Client: What is the target?

Consultant: It is a serine/threonine protein kinase from Cyanophyceae, possibly just one domain of it.

Client: The target sequence is: MLCCLNAHCQKPLNPDEAKKCRSCGAPLVHALRGRYRPVRLLGQGGFGRTYLAQDKDRLNAKCVIKQFAPQVRSSRAMNKAISLFNQEAVRLYGLGIVII

The starting design, an 81-residue minibinder, is: QRLPLEFHRAAEANGFDLMEVPYEDDDGDEAINVVLKRRSDGDLSVAVIRRDGTVTLETPDDEEETLTLAEFREWLRRAAQ

Here is the predicted structure of the unmutated complex.
């Protein structure tokens, strides 16, 4: 299985061979940064989505992709979300989480 | 909807980093998705903890197990070994 990374996609799970998402039409990423295969959505919240992925450089070992996609309507709210995300990013890298 | 503190303590005591994954939007009888990274080797497991007390555990080897909460706590202890 292959997961769409469009943060607005309502049904992101796709067959392994798909080139475009069957739900939203976005191009599917088979190897994020040449390395990470998104497998399925684990959850979503105010900052965006979290995905289970496979690390091609580590024999397809499980890893996590954390996607920044805040649901905000103003530049002020966006700037606050960016600041909070950056504060967390250092901690998340220590956990081996891929951030996009 | 947060995971009870006892599970964070159990993970820490047994050498795991625990990350709660936010709920799906709303509603209801949702599960808590939990990512567990073992500090000793970086192996990653995913647990889905449901309101009825069942836990679906996906191990690093893609094996799936269904556990009670009590069995999940014991799994944390054994897997740390």
């Amino acid at each position: 299985m292959l997961c769409c990374l469009n943060a607005h996609c309502q049904k992101p799970l796709n067959p392994d061979e798909a080139k475009k998402c069957r739900s939203c039409g976005a191009p599917l990423v088979h190897a994020l940064r040449g390395r990470y295969r998104p497998v399925r959505l684990l959850g979503q919240g105010g900052f965006g989505r979290t995905y289970l992925a496979q690390d091609k450089d580590r024999l397809n070992a499980k890893c996590v992709i954390k996607q920044f996609a805040p649901q905000v309507r103003s530049s002020r709210a966006m700037n606050k979300a960016i600041s909070l995300f950056n504060q967390e990013a250092v901690r998340l890298y220590g956990l081996g989480i891929v951030i996009i | 909807q947060r995971l009870p503190l006892e599970f964070h303590r159990a993970a820490e005591a047994n050498g795991f980093d625990l990350m709660e994954v936010p709920y799906e939007d709303d509603d209801g009888d949702e599960a808590i998705n939990v990512v567990l990274k073992r500090r000793s080797d970086g192996d990653l497991s995913v647990a889905v903890i449901r309101r009825d007390g069942t836990v679906t555990l996906e191990t690093p080897d893609d094996e799936e197990e269904t556990l009670t909460l009590a069995e999940f706590r014991e799994w944390l202890r054994r897997a740390a070994q």

Where is the site?

Consultant: It spans the target's strand residues Arg40, Leu42, Gly43, Gln44, Thr50, Leu52 and Lys62 to Val64, helical Leu92 and Leu95, and loop residues Arg58 and Ile97. Every structure and binding outcome here is predicted from a modelled interface, not measured.

Client: Each round makes swaps in the best binder so far, the parent sequence. What about Asn33 to Lys with Asp61 to Ala?

Consultant: Asn33 hydrogen-bonds to the target's Leu42 backbone, while Asp61 has no steady contact. The pair is predicted to be tolerated, without gain. Lysine keeps that bond, probably as an alternative donor, though binder Glu58 stops packing against target Lys62. The parent stays.

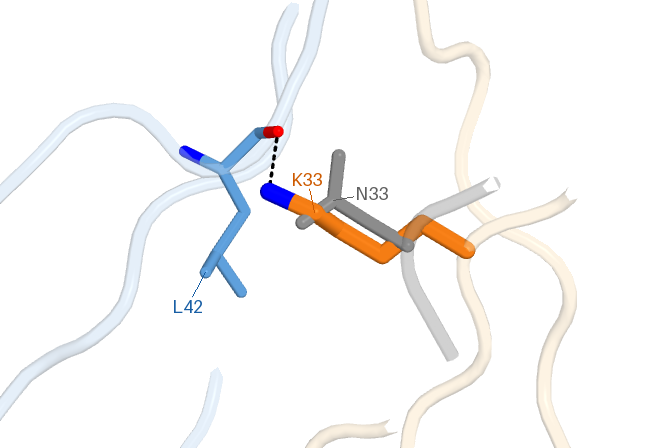
Asn33 to Lys near target Leu42, with the old side chain gray, the new one orange and the target blue. In every panel, a dashed line is a polar contact in that particular model; the text counts only contacts that most of the models share.

Client: And Pro22 to Asn?

Consultant: Pro22 rests against target Gly45. Predicted affinity is essentially unchanged. Asparagine only grazes target Gly43 and Gln44, so the Gly45 contact seems dispensable.

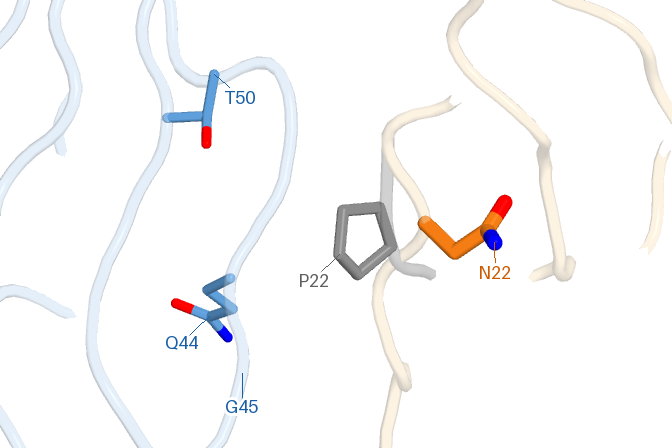
Pro22 to Asn beside target Gln44, Gly45 and Thr50.

Client: Val21 to Asn with Val46 to Phe?

Consultant: Val21 sits against target Leu42, Gly43 and Thr50, and Val46 brushes target Arg40, Leu42 and Leu52. Predicted affinity decreases sharply, and no reliable binding arrangement emerges. A polar group on a nonpolar patch or crowding by the ring could be responsible.

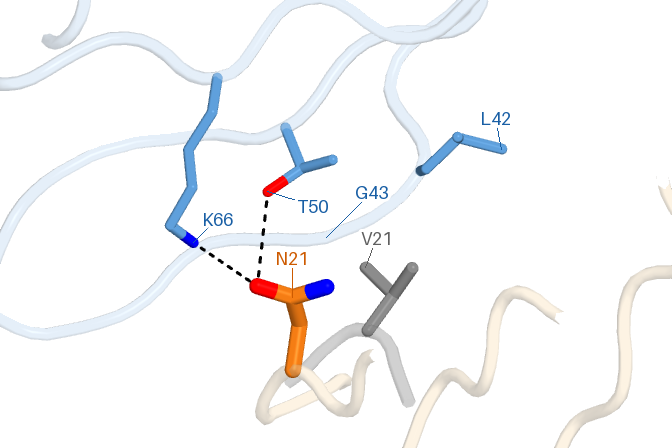
Val21 to Asn with target Leu42, Gly43, Thr50 and Lys66.

Client: What happens with Asp25 to Ser and Glu58 to Tyr?

Consultant: Asp25 has no lasting contact, whereas Glu58 forms salt bridges with target Arg40 and Lys62. This is predicted to be severely damaging, leaving the binder's placement uncertain. Losing the charge pairing is a plausible cause, though two residues change together.

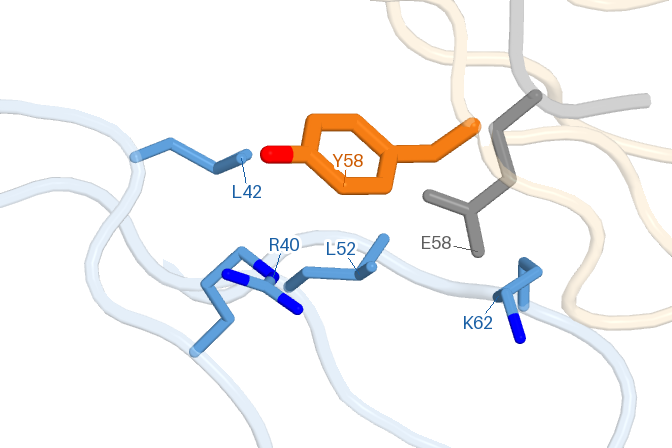
Glu58 to Tyr amid target Arg40, Leu42, Leu52 and Lys62.

Client: Asp25 to Ser alone, then?

Consultant: On its own, replacing this noncontacting aspartate is predicted to be neutral. Serine makes no steady contact either, which points to Tyr58 as the previous round's problem.

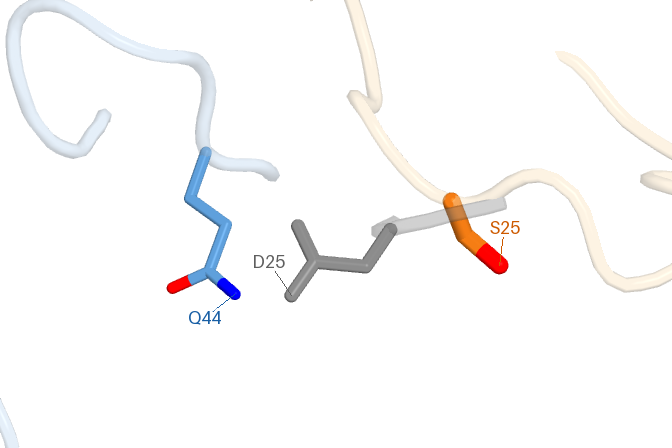
Asp25 to Ser near target Gln44.

Client: Met19 to Phe with Leu44 to Pro?

Consultant: Met19 leans on target Ile97, and the binder's Leu44 on target Lys62 and Cys63. There is a large decrease in predicted affinity, with no dependable complex. Proline lacks a backbone NH and may disrupt the binder's third strand, but Phe19 could also contribute.

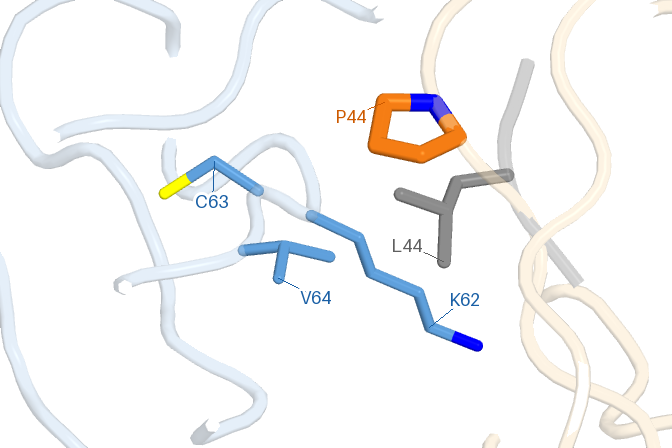
Leu44 to Pro facing target Lys62, Cys63 and Val64.

Client: How does Val21 to Ala fare?

Consultant: This shortens the side chain covering target Leu42, Gly43 and Thr50. Predicted affinity decreases, and the docking becomes uncertain. A single methyl group probably cannot fill the space that branched valine occupies.

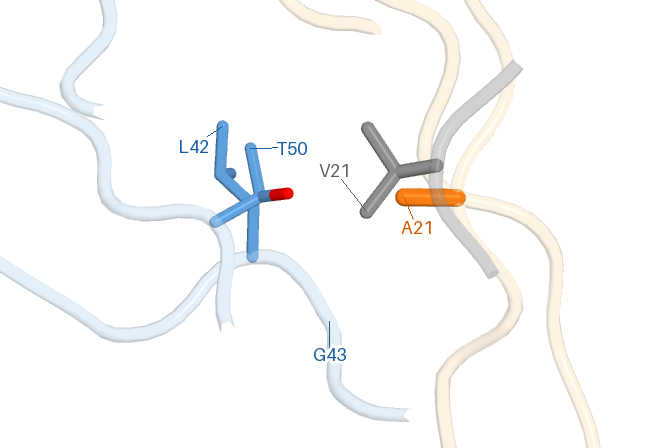
Val21 to Ala with target Leu42, Gly43 and Thr50.

Client: Pro22 to Ala together with Val35 to Tyr?

Consultant: Pro22 touches target Gly45, and Val35 nestles against target Val64. The combination is predicted to be very damaging and yields no trustworthy arrangement. Since position 22 accepts asparagine, the bulky tyrosine is the likelier cause.

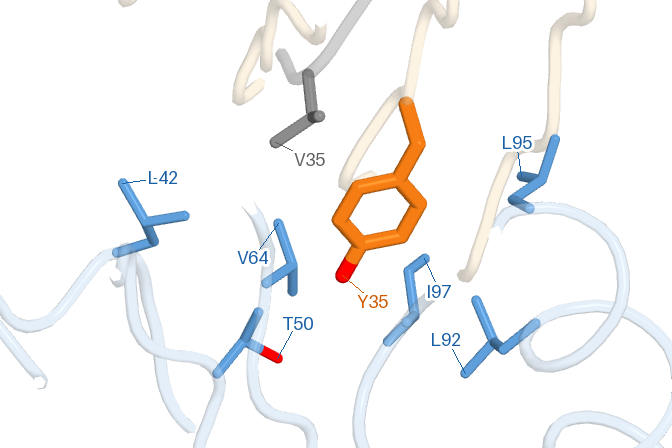
Val35 to Tyr among target Leu42, Thr50, Val64, Leu92, Leu95 and Ile97.

Client: Asp25 to His with Glu58 to Tyr?

Consultant: Asp25 holds nothing steadily, and Glu58 pairs with target Arg40 and Lys62. Predicted affinity decreases steeply, without a settled complex. Both Tyr58 variants fare alike, suggesting that a large neutral ring cannot replace an acid between these positive charges.

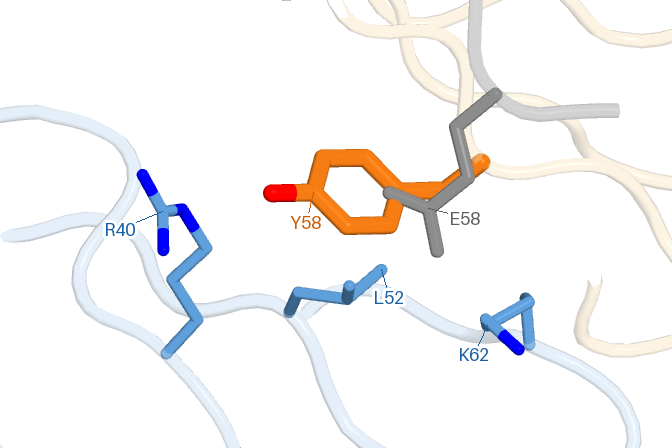
Glu58 to Tyr beside target Arg40, Leu52 and Lys62.

Client: What about Val35 to Tyr by itself?

Consultant: The residue replaced is the one meeting target Val64. This single swap is predicted to be highly damaging, with no credible docking. It suffices for a loss like the earlier pair's, probably because tyrosine overfills a snug nonpolar space.

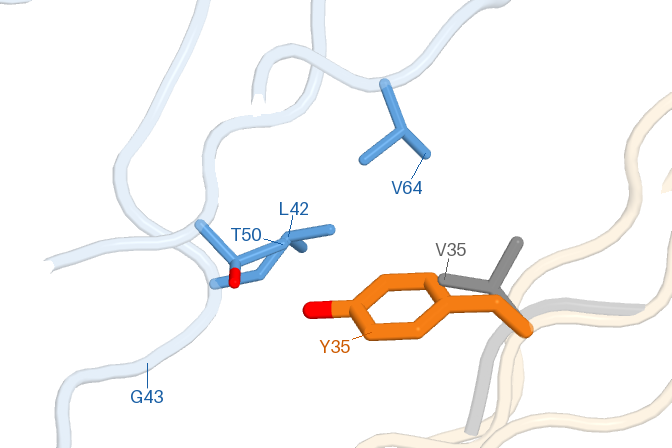
Val35 to Tyr, laid onto the earlier design's pose, with target Leu42, Gly43, Thr50 and Val64.

Client: And Leu44 to Ala?

Consultant: Leucine lies against target Lys62 and Cys63. Predicted affinity decreases greatly, and the binder finds no clear position. Alanine generally suits a strand better than proline, so the leucine's nonpolar bulk itself seems to matter.

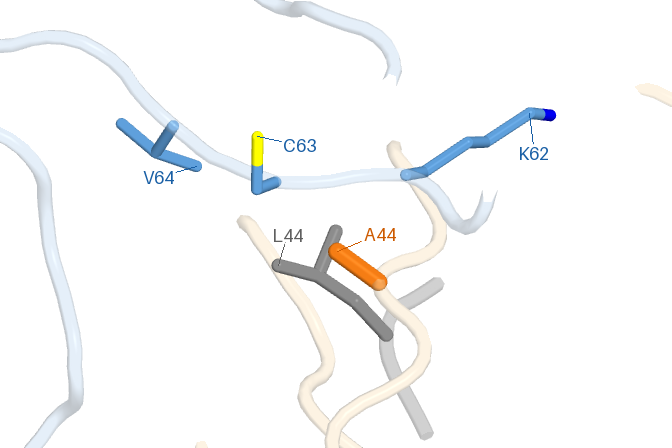
Leu44 to Ala opposite target Lys62, Cys63 and Val64.

Client: Asp25 to Pro with Lys37 to Asn?

Consultant: Asp25 has no regular partner, while Lys37 packs against target Leu95 and hydrogen-bonds to its backbone. The swaps are predicted to be tolerated, with no real change. Pro25 makes no steady contact, Asn37 just skims Leu95, and binder Met19 loses target Ile97. The lysine's bond appears optional, but the starting design remains the parent.

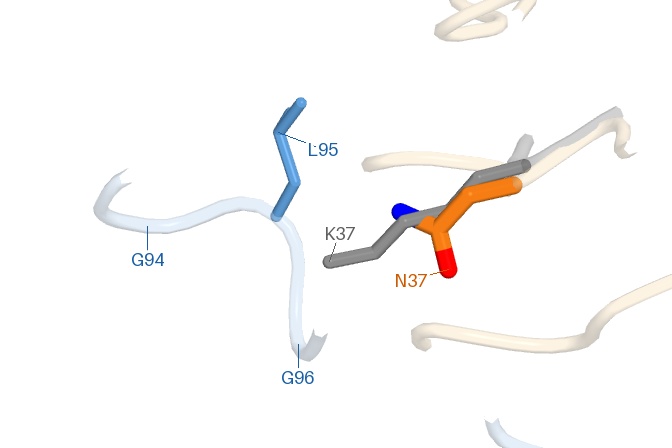
Lys37 to Asn near target Gly94, Leu95 and Gly96.

Client: Glu30 to Pro?

Consultant: Glu30, in the second strand, has no steady target contact. The swap is predicted to be strongly advantageous and gives the new parent sequence. Pro30 has no steady contact either, although binder Met19 gains packing against target Val64. That hardly explains so large a gain; proline may stiffen the backbone in a useful shape.

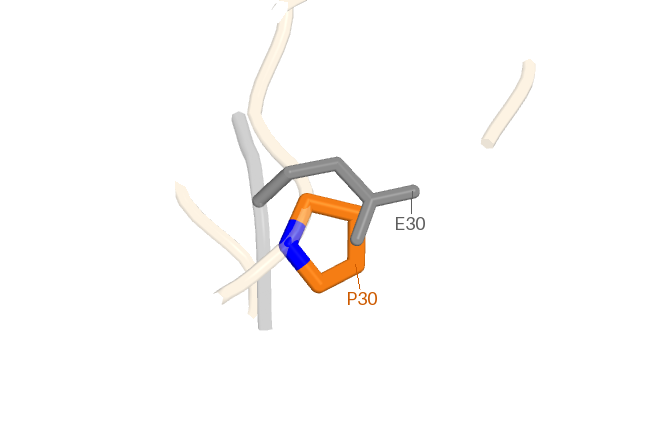
Glu30 to Pro, with no target residue close enough to be drawn.

Client: On that parent, what about Glu20 to Pro and Lys37 to Ile?

Consultant: Glu20 makes no lasting contact, and Lys37 hydrogen-bonds to the target's Leu95 backbone. Predicted affinity increases, so both swaps join Pro30 in the parent. Pro20 has no steady partner and Ile37 only brushes Leu95, while binder Met19 loses target Val64 and binder Glu58 loses its salt bridge to target Lys62. The contacts don't explain the gain. Backbone rigidity or isoleucine's preference for strands might, but neither swap can be credited alone.

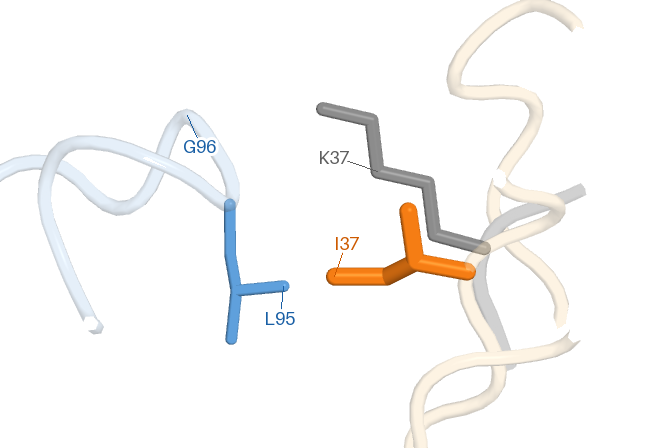
Lys37 to Ile beside target Leu95 and Gly96.

Client: Pro22 to Ala, now by itself?

Consultant: In this parent, Pro22 lightly touches target Leu42, Gly43 and Gln44. The swap is predicted to be damaging. Ala22 settles against target Gly43, binder Val46 gains target Leu42 and Leu52, and the Glu58 bridge to target Lys62 returns. However, binder Val21 loses Gly43, and binder Asn33 loses its bond and packing with Leu42. Proline may help align these neighbors here, although the starting design accepts asparagine.

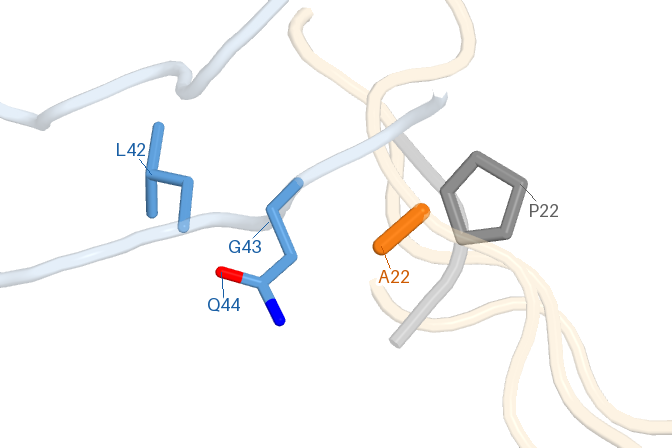
Pro22 to Ala with target Leu42, Gly43 and Gln44.

Client: Leu44 to Ile?

Consultant: Leu44 still covers target Lys62 and Cys63. Predicted affinity holds about level, so leucine stays. Isoleucine keeps both contacts, presumably because it offers similar nonpolar bulk. Binder Glu58 regains its bridge to Lys62, while binder Pro60 loses its backbone bond there.

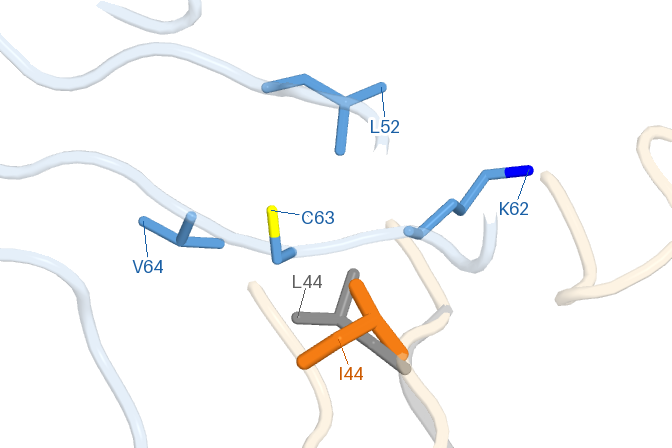
Leu44 to Ile among target Leu52, Lys62, Cys63 and Val64.

Client: Asp17 to Tyr with Tyr23 to Ala?

Consultant: Asp17 rests on target Leu95, and Tyr23 grazes target Leu42 and Gly43. Together they are predicted to be damaging. Tyr17 reaches target Leu92 as well as Leu95, and Ala23 just brushes Leu42. Binder Met19 shifts from target Ile97 to Lys66, binder Ile37 picks up Ile97, and the Glu58 bridge to target Lys62 returns. The added contacts may not offset losing the ring at 23.

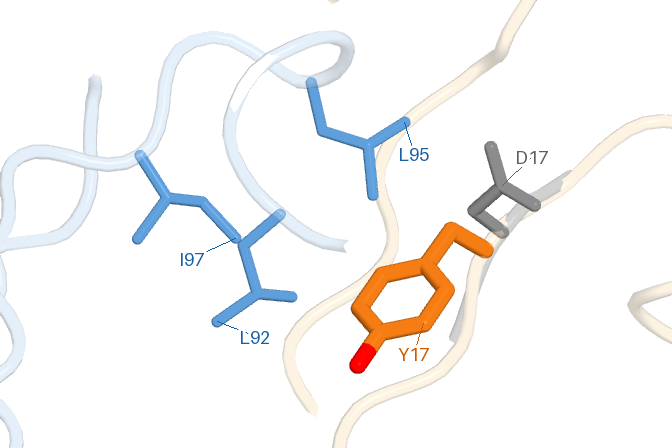
Asp17 to Tyr near target Leu92, Leu95 and Ile97.

Client: And Tyr23 to Ala alone?

Consultant: The tyrosine makes only glancing contact with target Leu42 and Gly43. Predicted affinity decreases, so this swap could account for the previous loss. Alanine still skims Leu42, and the Glu58 bridge to target Lys62 reappears. The contacts explain little; the ring may support the binder's own sheet.

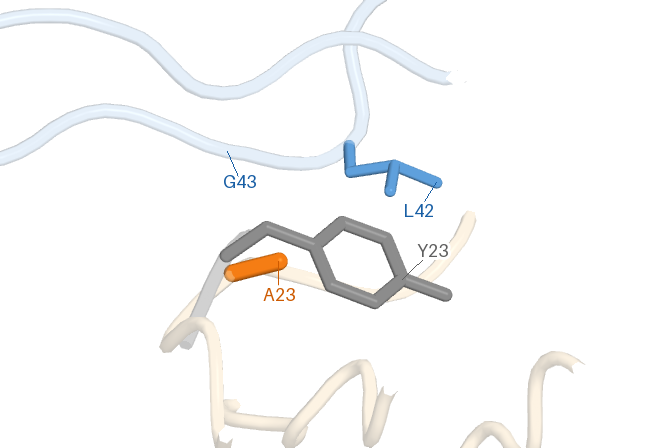
Tyr23 to Ala beside target Leu42 and Gly43.

Client: What about Leu44 to Asp?

Consultant: Leucine packs against target Lys62 and Cys63. Aspartate is predicted to be severely damaging, and no convincing complex forms. Despite the nearby lysine, burying a short charged group is probably costly. Of the replacements at 44, only isoleucine preserves predicted affinity.

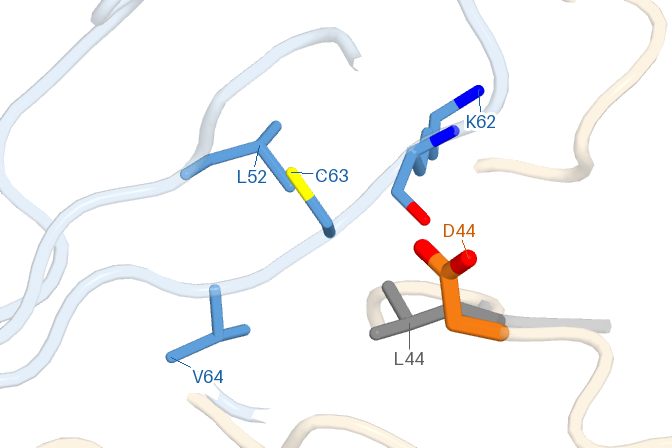
Leu44 to Asp, laid onto the earlier design's pose, with target Leu52, Lys62, Cys63 and Val64.

Client: Which design is best overall?

Consultant: The one carrying Glu20 to Pro, Glu30 to Pro and Lys37 to Ile. Its predicted affinity is far above the starting design's, and its interface is modelled with confidence.

Its sequence is: QRLPLEFHRAAEANGFDLMPVPYEDDDGDPAINVVLIRRSDGDLSVAVIRRDGTVTLETPDDEEETLTLAEFREWLRRAAQ

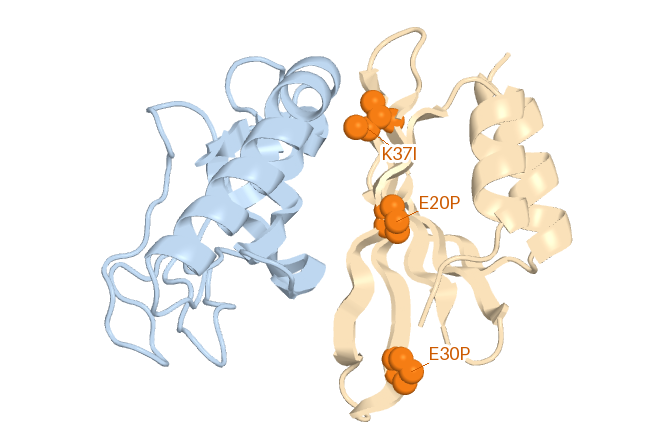
The final complex, with the target pale blue, the binder pale orange and the changed side chains as orange spheres.

Client: So what does this target want from a binder?

Consultant: The predictions favor a sheet bearing well-fitted nonpolar side chains: valine at 21 against target Leu42, Gly43 and Thr50, valine at 35 against target Val64, and leucine or isoleucine at 44 against target Lys62 and Cys63. Binder Asp17 and Met19 cover target Leu95 and Ile97.

Around these, they favor an acid at 58 for target Arg40 and a hydrogen-bond donor at 33 for the target's Leu42 backbone. The best design also holds target Lys62 through backbone bonds from Thr59 and Pro60 and a salt bridge from Asp62. Proline at 30, and Pro20 paired with Ile37, raise predicted affinity with little direct contact, perhaps by shaping the binder.

The predictions argue against alanine at 21, 22 or 23, tyrosine at 35 or 58, and small or charged replacements at 44 such as alanine or aspartate.